# Fitting a nanobody to the helices of a plant protein

A tyrosine, with a methionine a helical turn away, sits at the centre of this site on a pectinesterase inhibitor domain-containing protein from Brassicales. All structures here, and all verdicts on whether an edit helps, hurts or leaves binding alone, are computed rather than measured.

Target sequence: MVCFYSSYAYIMINIVAFLLLSRWSSATAKSMISSQILMKGTTCPFPSLLISKACKGTASISSQEQECIESLTFNRHTASASTVFELAKVSLSLAMEKAEHTMILIGSPIKPCFKSCAENYKDSVAEGLKKAEWSMEKGDLDETDDELSLARDAADYCHMVLSVDPDDARSPIFSANRDVYNHITYAMSVADLL

Starting nanobody: QVQLVESGGGLVQAGGSLRLSCTASGRTSSPYYMAWFRQAPGKEREFLATVSWKTGSTYYMDSVKGRFTISRDKGKNTVYLQMDSLKPEDTAVYYCTASSGFSNGKEYWGQGTQVTVSS

The two are predicted to dock like this:
Amino acid sequence: MVCFYSSYAYIMINIVAFLLLSRWSSATAKSMISSQILMKGTTCPFPSLLISKACKGTASISSQEQECIESLTFNRHTASASTVFELAKVSLSLAMEKAEHTMILIGSPIKPCFKSCAENYKDSVAEGLKKAEWSMEKGDLDETDDELSLARDAADYCHMVLSVDPDDARSPIFSANRDVYNHITYAMSVADLL
Amino acid sequence: QVQLVESGGGLVQAGGSLRLSCTASGRTSSPYYMAWFRQAPGKEREFLATVSWKTGSTYYMDSVKGRFTISRDKGKNTVYLQMDSLKPEDTAVYYCTASSGFSNGKEYWGQGTQVTVSS
């Protein structure tokens, strides 16, 4: 299913978030949310206020915020989360799923750049995310952030080495690893709300 | 605050060797990786080599593979670049960088160290 948000829908999401943060009347905010629902003549699902708020922290650039909103809105588990903690756990679980997929794609490669990625992926990305999940469950937010940051740096390492040769940058592994990096970033932005 | 300090550059004749070092400071933790780049006048900054801190995994640009060797001292947050069989084409400012998590999400470069290879 292919969907996109128009510039108008994106503006409306930000206006609603602003009204809630500025202590504007909840009736005004509810009316604007209803208008978003009524403009649902597109096939796009309406992002939750929770996802919209969390994704504002992803980047200094608006394209990363929009990618975050779309990614979390189009996954039924993250879209249905009703608390910050629930969204954080499901977002982290989604990042872990992406890491596992990427690890399978990497396999046991011979080419040096993919081999270098493989040597770091299991223990630094996949296991790092498991450590983050454990610490998040225990309420240790500093350790959670540290483990997520290290896992993202491990994915960044793979991104860097695969970027050197244009042929490697076209590999399915390159795209899969970028997806891992992005989903760790989303989980970090959600966890920052805890 | 994070600092990256390169050293070891200089003037060397073609065929010669140099050893660059870069120390990352300002945090008690180690970076996930460190890497070397270079920039010749009028050209874009070019990746050379990287090493992962935890596993020791390395990766080299094809143009320097076999001539350059990256290594690390885990205890000192220091990365080295041993450059052998130097060519005039290796003349550039050499920079190190560390993984973005070590630098609080900011991309940090050292000041660079000049390497000049004369014929």
């Amino acid at each position: 299913m292919v969907c996109f948000y128009s510039s108008y829908a994106y503006i409306m999401i930000n206006i609603v978030a602003f009204l809630l943060l500025s202590r504007w009347s909840s009736a005004t905010a509810k009316s604007m949310i209803s208008s978003q629902i009524l403009m649902k003549g597109t096939t796009c699902p309406f992002p939750s206020l929770l996802i919209s708020k969390a994704c504002k922290g992803t980047a200094s650039i608006s394209s990363q915020e929009q990618e975050c909103i779309e990614s979390l809105t189009f996954n039924r588990h993250t879209a249905s989360a009703s608390t910050v903690f629930e969204l954080a756990k499901v977002s982290l679980s989604l990042a872990m799923e992406k890491a596992e997929h990427t690890m399978i794609l990497i396999g046991s490669p011979i080419k040096p750049c993919f081999k270098s990625c493989a040597e770091n992926y299991k223990d630094s990305v996949a296991e790092g995310l498991k450590k983050a999940e454990w610490s998040m469950e225990k309420g240790d937010l500093d350790e959670t952030d540290d483990e997520l940051s290290l896992a993202r740096d491990a994915a960044d390492y793979c991104h860097m080495v695969l970027s050197v040769d244009p042929d490697d940058a076209r590999s399915p592994i390159f795209s899969a690893n970028r997806d891992v990096y992005n989903h760790i970033t989303y989980a970090m932005s959600v966890a920052d709300l805890l | 605050q994070v600092q990256l300090v390169e050293s070891g550059g200089g003037l060397v004749q073609a065929g010669g060797s140099l050893r660059l070092s870069c120390t990352a400071s300002g945090r008690t933790s180690s970076p996930y990786y460190m890497a070397w780049f270079r920039q010749a006048p009028g050209k874009e900054r070019e990746f050379l080599a990287t090493v992962s801190w935890k596993t020791g995994s390395t990766y080299y640009m094809d143009s320097v593979k076999g001539r350059f060797t990256i290594s690390r001292d885990k205890g000192k947050n220091t990365v080295y670049l041993q450059m052998d069989s130097l060519k005039p084409e290796d003349t550039a400012v050499y920079y190190c960088t560390a993984s973005s998590g070590f630098s609080n999400g900011k991309e940090y470069w050292g000041q660079g160290t000049q390497v000049t290879v004369s014929s």

Numbering runs sequentially along each chain and follows no antibody scheme. The central pair is target Y157 and M160, flanked by acidic D153 and D156 and polar N120. Each trial edits the incumbent, the best design so far, which at first is the starting nanobody.

## The loops around the central helix

Trial 1 makes S52H in CDR2 and S100Q in CDR3, and predicted affinity decreases. In the incumbent, S52 hydrogen-bonds to target N120, while S100 only grazes target D153 and D156. The variant cannot be placed reliably, so its contacts are unknown and neither edit can be singled out.

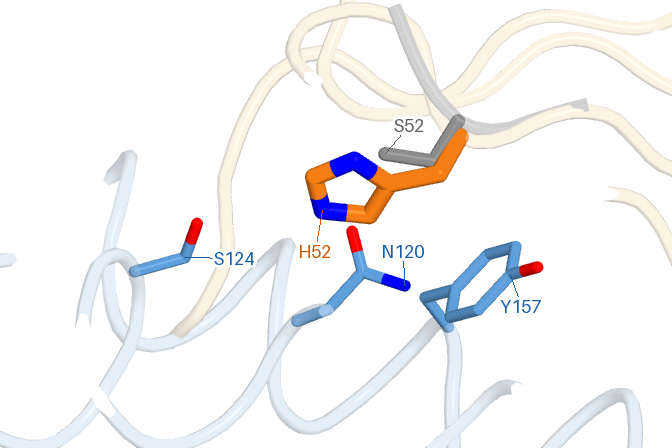
S52H overlaid on the incumbent's pose near target N120, S124 and Y157, with the old side chain gray, the new one orange and target residues blue. Each close-up shows one of several predicted models, with close polar atoms joined by dashes; some don't hold up in repeat predictions, and the text doesn't count them.

Trial 2, Y33L in CDR1 with G101Y in CDR3, is predicted to weaken binding sharply. Y33 hydrogen-bonds to target D156 and rests on Y157 and M160, and the G101 backbone bonds to target D153. No dependable pose emerges. Leucine lacks the hydroxyl, and tyrosine may crowd a spot where glycine allows a close approach.

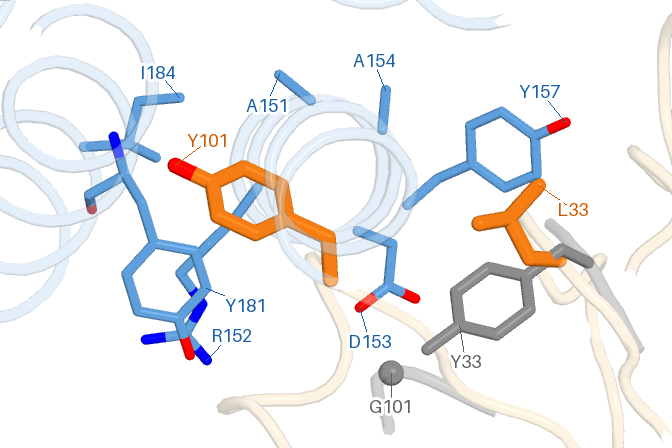
Y33L and G101Y overlaid on the incumbent's pose, near target R152, D153, Y157 and Y181.

Trial 3 pairs K54T with S103R and is predicted to boost binding. In CDR2, K54 sits near the like charge of target K131, whereas neutral T54 just brushes target S124. In CDR3, S103 has no lasting partner, but R103 forms a salt bridge with target D192 and a backbone hydrogen bond to R152. Less repulsion, the new bonds or both may outweigh the lost contact between framework M61 and target V164. This variant becomes the incumbent.

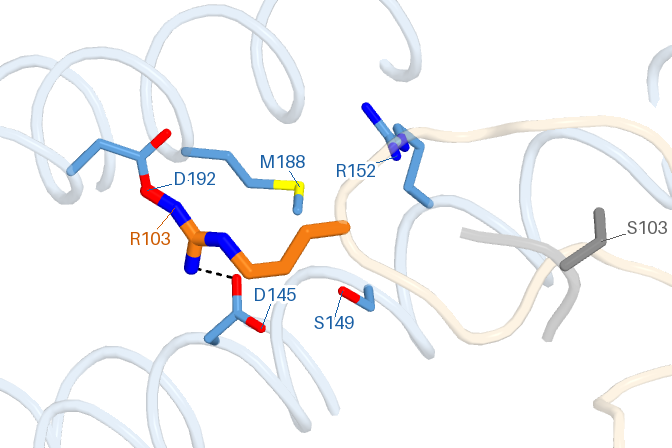
S103R near target R152, M188 and D192, with the earlier binder overlaid on the new pose.

With Y33R and R103D in trial 4, predicted affinity decreases steeply. The edits remove the ring lying on target Y157 and M160 and reverse the charge that paired with target D192. Either could be costly, though the variant's pose is too uncertain to show what happens.

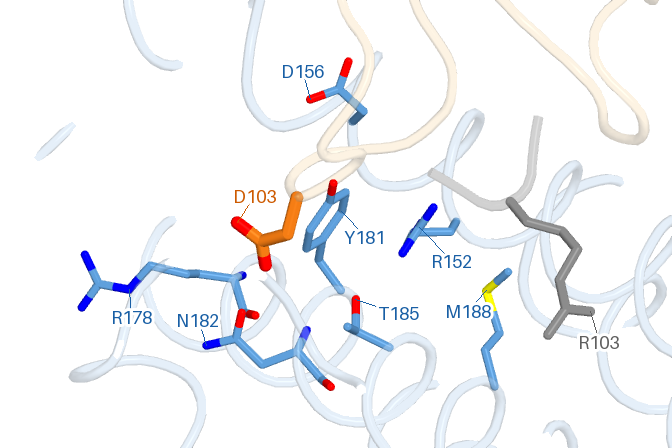
R103D overlaid on the incumbent's pose, near target R152, Y181 and M188.

Trial 5 combines Y32G and R103N, giving what is expected to be a much stronger binder. Y32 hydrogen-bonds to target N120 and S124 and packs along the central helix, which G32 merely skims. N103 gives up the arginine's partners for a hydrogen bond to target N182, plus packing and a backbone bond with target Q64. Binder S99 gains a hydrogen bond to target D156. Removing the ring may let the loops settle differently, but the edits' effects cannot be separated. Both are carried forward.

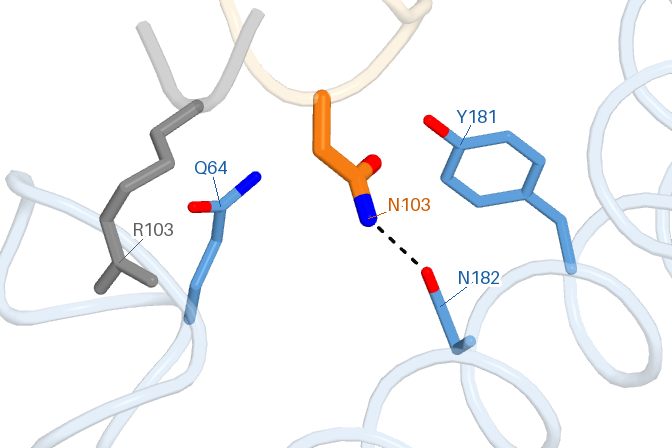
R103N near target Q64, Y181 and N182, with the earlier binder overlaid on the new pose.

## The CDR3 pocket and CDR1

Trial 6, Y33I with F102V, is predicted to diminish binding. I33 keeps the tyrosine's partners, target D156, Y157 and M160. V102 occupies the same pocket as F102, formed by target D156, H159, R178 and Y181. Binder N103 trades its backbone bond to target Q64 for a bond to R178. These contacts explain little, although smaller side chains may cover the surfaces less fully.

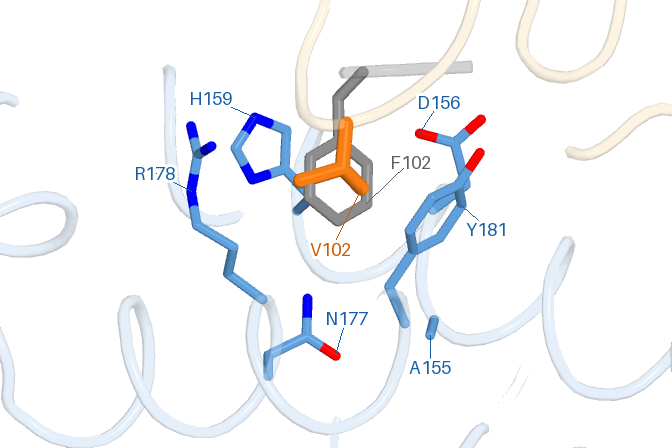
F102V among target D156, H159, R178 and Y181.

Trial 7 makes S30G and F102Y, and predicted affinity is essentially unchanged. Position 30 hardly reaches target D153 in either form. Y102 adds a backbone hydrogen bond to target Y181 but stops packing against D156, and binder N103 leaves target Q64. Gains and losses may cancel, and the incumbent stays.

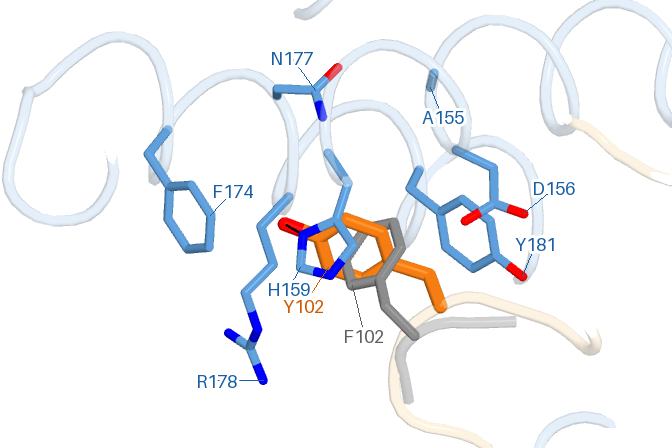
F102Y among target H159, F174, R178 and Y181.

## The CDR2 edge

Trial 8 introduces G32F and S57V, and the variant is expected to be a far weaker binder. F32 presses on target D153 and D156, which glycine only skims. V57 extends the serine's contact with target Y157 to S116 and E119. Meanwhile binder T50 loses target M160, and S99 loses its bond to target D156. The added bulk may displace more useful contacts.

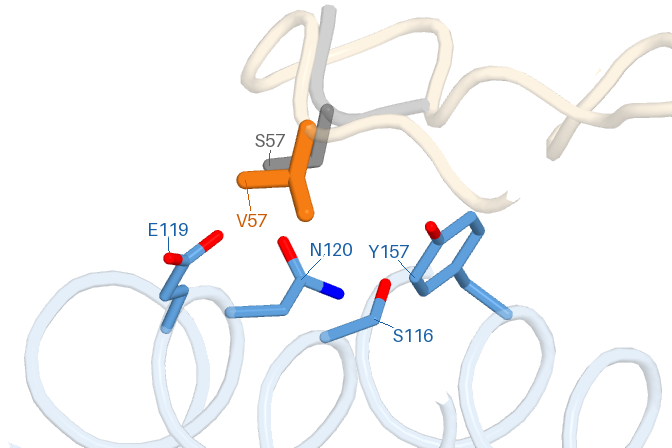
S57V beside target S116, E119, N120 and Y157.

Under S57W and T58V in trial 9, predicted affinity decreases. W57 lies against target E119 instead of Y157, while position 58 remains at the fringe of target S116 and Y157. Leaving the central tyrosine for a charged neighbour is plausibly a poor exchange.

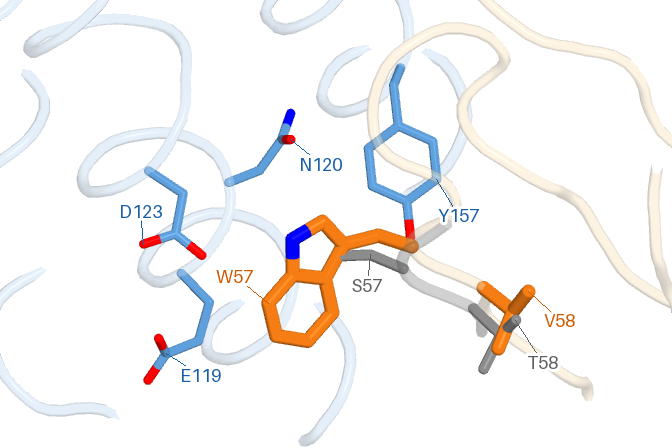
S57W and T58V near target E119, N120, D123 and Y157.

## Across the helical face

Trial 10 joins Y33R to F102I and is predicted to weaken binding greatly. R33 forms salt bridges with target D153 and D156 but abandons M160. I102 stays in the pocket, though no longer against target D156. The nanobody shifts, and its T55 loses a hydrogen bond to target N120. Matching the acidic patch's charge apparently does not make up for the disturbed fit.

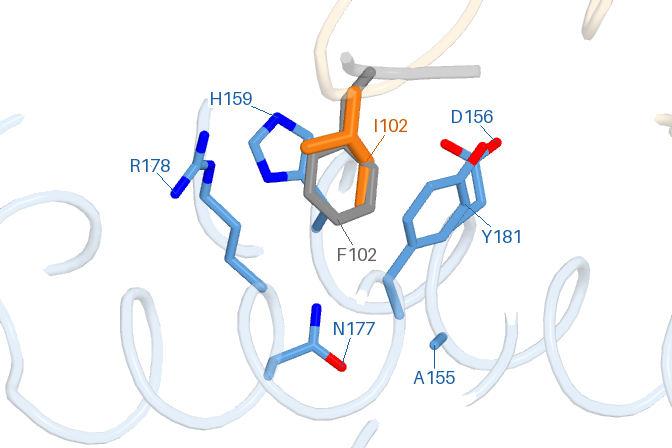
F102I among target D156, H159, R178 and Y181.

For S52I with F102S, in trial 11, predicted affinity decreases markedly. I52 adds packing against target N120 to the existing Y157 contact. S102 gives up the pocket, making only a backbone bond to target R152. The pose moves, and binder T55 and S99 lose their hydrogen bonds. Serine is probably too small and polar to anchor CDR3 here.

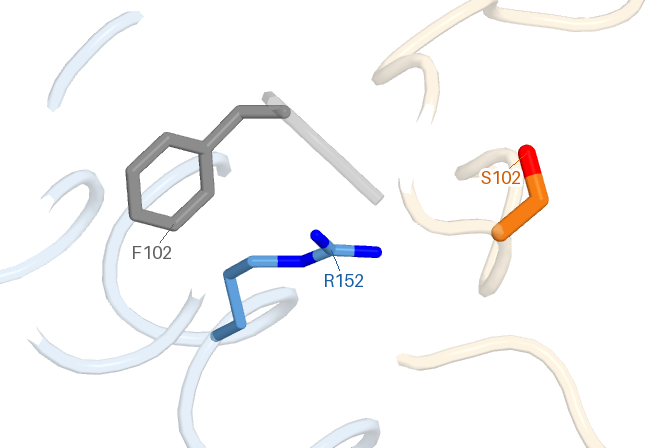
F102S near target R152, with the earlier binder overlaid on the new pose.

Trial 12, Y59I with N103H, is predicted to diminish binding severely. Y59 covers target P112, C113 and V161, and isoleucine swaps the C113 contact for target S116. H103 finds no stable partner in place of target Q64 and N182, and the bond from binder S99 to target D156 disappears. The cost may come from either end of the interface.

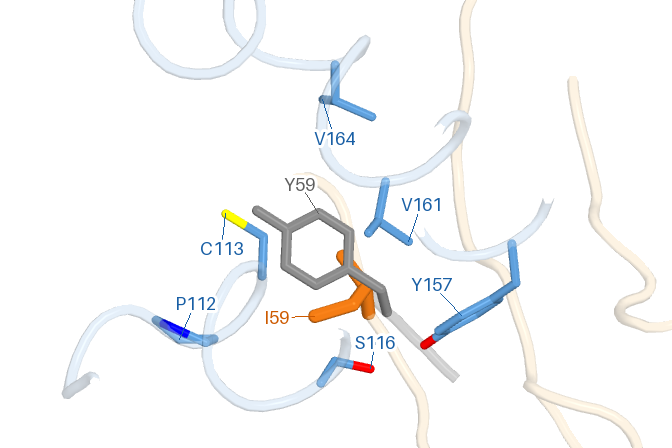
Y59I beside target P112, C113, S116 and V161.

Trial 13 makes S100R and F102I, and predicted affinity increases. Neither serine nor arginine at 100 holds a steady contact. I102 keeps all the phenylalanine's pocket partners and adds a backbone hydrogen bond to target Y181, while binder N103 exchanges its backbone bond to target Q64 for a bond to R178. Isoleucine may seat the loop better, although a longer-range effect of the arginine's charge cannot be excluded. Both edits enter the incumbent.

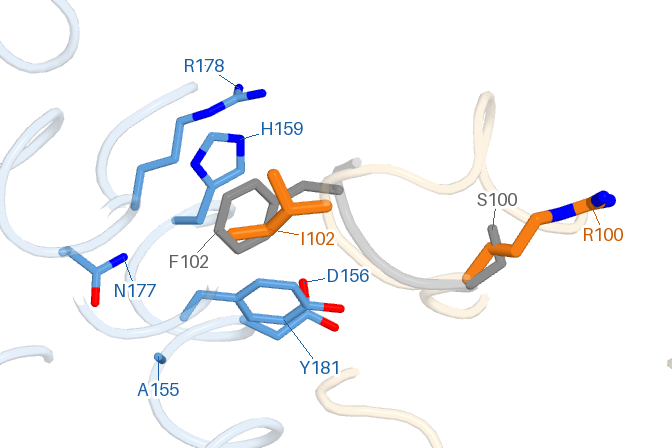
F102I and S100R, with target D156, H159, R178 and Y181.

Trial 14 tests A35Y with the reversal I102F, and the result is expected to bind much more weakly. Y35 packs against target M160, which alanine scarcely reaches, but the pose shifts and binder Y33 and T50 both lose that methionine. F102 lacks the isoleucine's contact with target D156 and its bond to Y181. Since phenylalanine serves in earlier incumbents, crowding at 35 is a likely contributor.

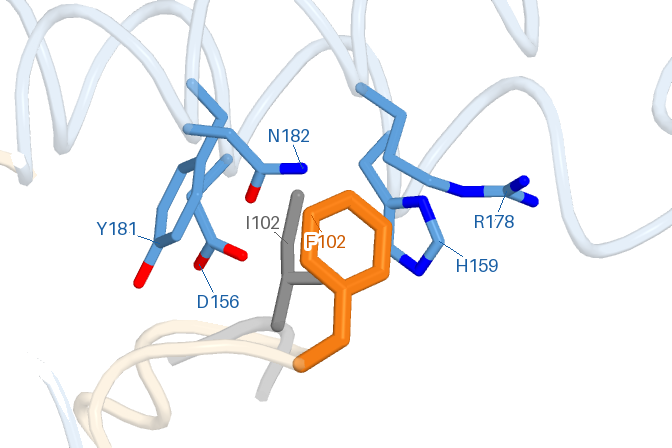
I102F among target D156, H159, R178 and Y181.

## The nonpolar patch beneath CDR2

Trial 15, S30E with Y59F, leaves predicted binding about level. E30 remains as marginal to target D153 as serine is. F59 keeps the tyrosine's contacts with target P112, C113, V161 and V164, suggesting that the ring matters more than its hydroxyl. Neither edit is kept.

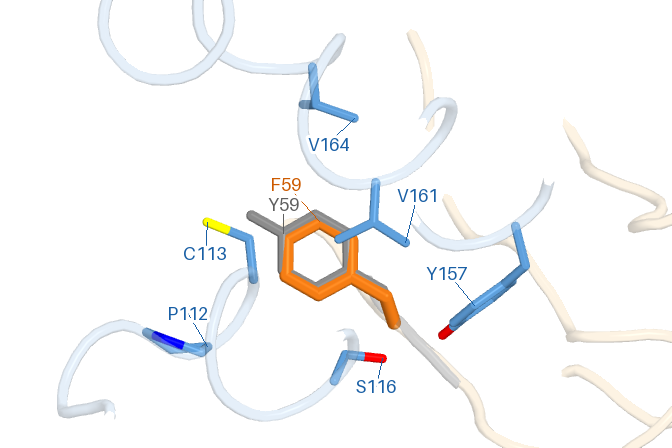
Y59F against target P112, C113, V161 and V164.

Trial 16 brings T50P and T55S, which together are predicted to preserve binding. P50 reaches target Y157 and V161 as well as M160, and S55 retains the threonine's hydrogen bond to target N120. Framework F37 and F47 lose target M160, however, perhaps offsetting the new packing. The incumbent is unchanged.

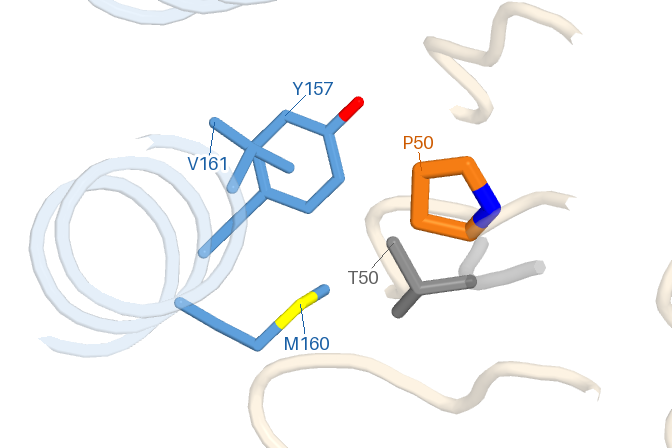
T50P beside target Y157, M160 and V161.

## The whole interface

The best design is that of trial 13. It carries Y32G, K54T, S100R, F102I and S103N relative to the start, and is expected to be a far stronger binder, with a confidently modelled interface.

Final nanobody: QVQLVESGGGLVQAGGSLRLSCTASGRTSSPGYMAWFRQAPGKEREFLATVSWTTGSTYYMDSVKGRFTISRDKGKNTVYLQMDSLKPEDTAVYYCTASRGINNGKEYWGQGTQVTVSS

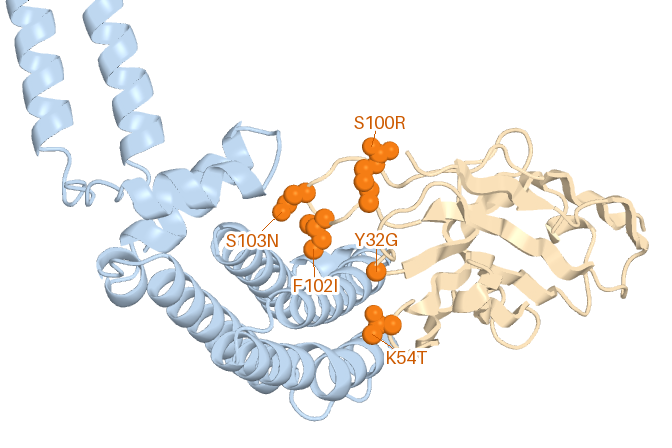
The final complex, with the target pale blue, the binder pale orange and side chains that differ from the start as orange spheres.

Because edits come in pairs, preferences at single positions remain inferences. The predictions favor aromatic cover over the centre: Y33 on target Y157 and M160, framework F37 and F47 on that methionine, and tyrosine or phenylalanine at 59 on the adjoining nonpolar patch. In CDR3 they favor a substantial hydrophobic side chain at 102, best seen as isoleucine alongside R100, and asparagine at 103 to reach target Q64, R178 and N182. Small hydroxyl residues suit 55 and 99, bonding to target N120 and D156 respectively, and a neutral residue suits 54, near target K131.

The predictions also favor keeping binder positions 32, 35, 52 and 57 small. They argue against replacing Y33 with an aliphatic or charged residue, shrinking 102 to serine, or adding contacts at the expense of the fit over the target's central tyrosine and methionine.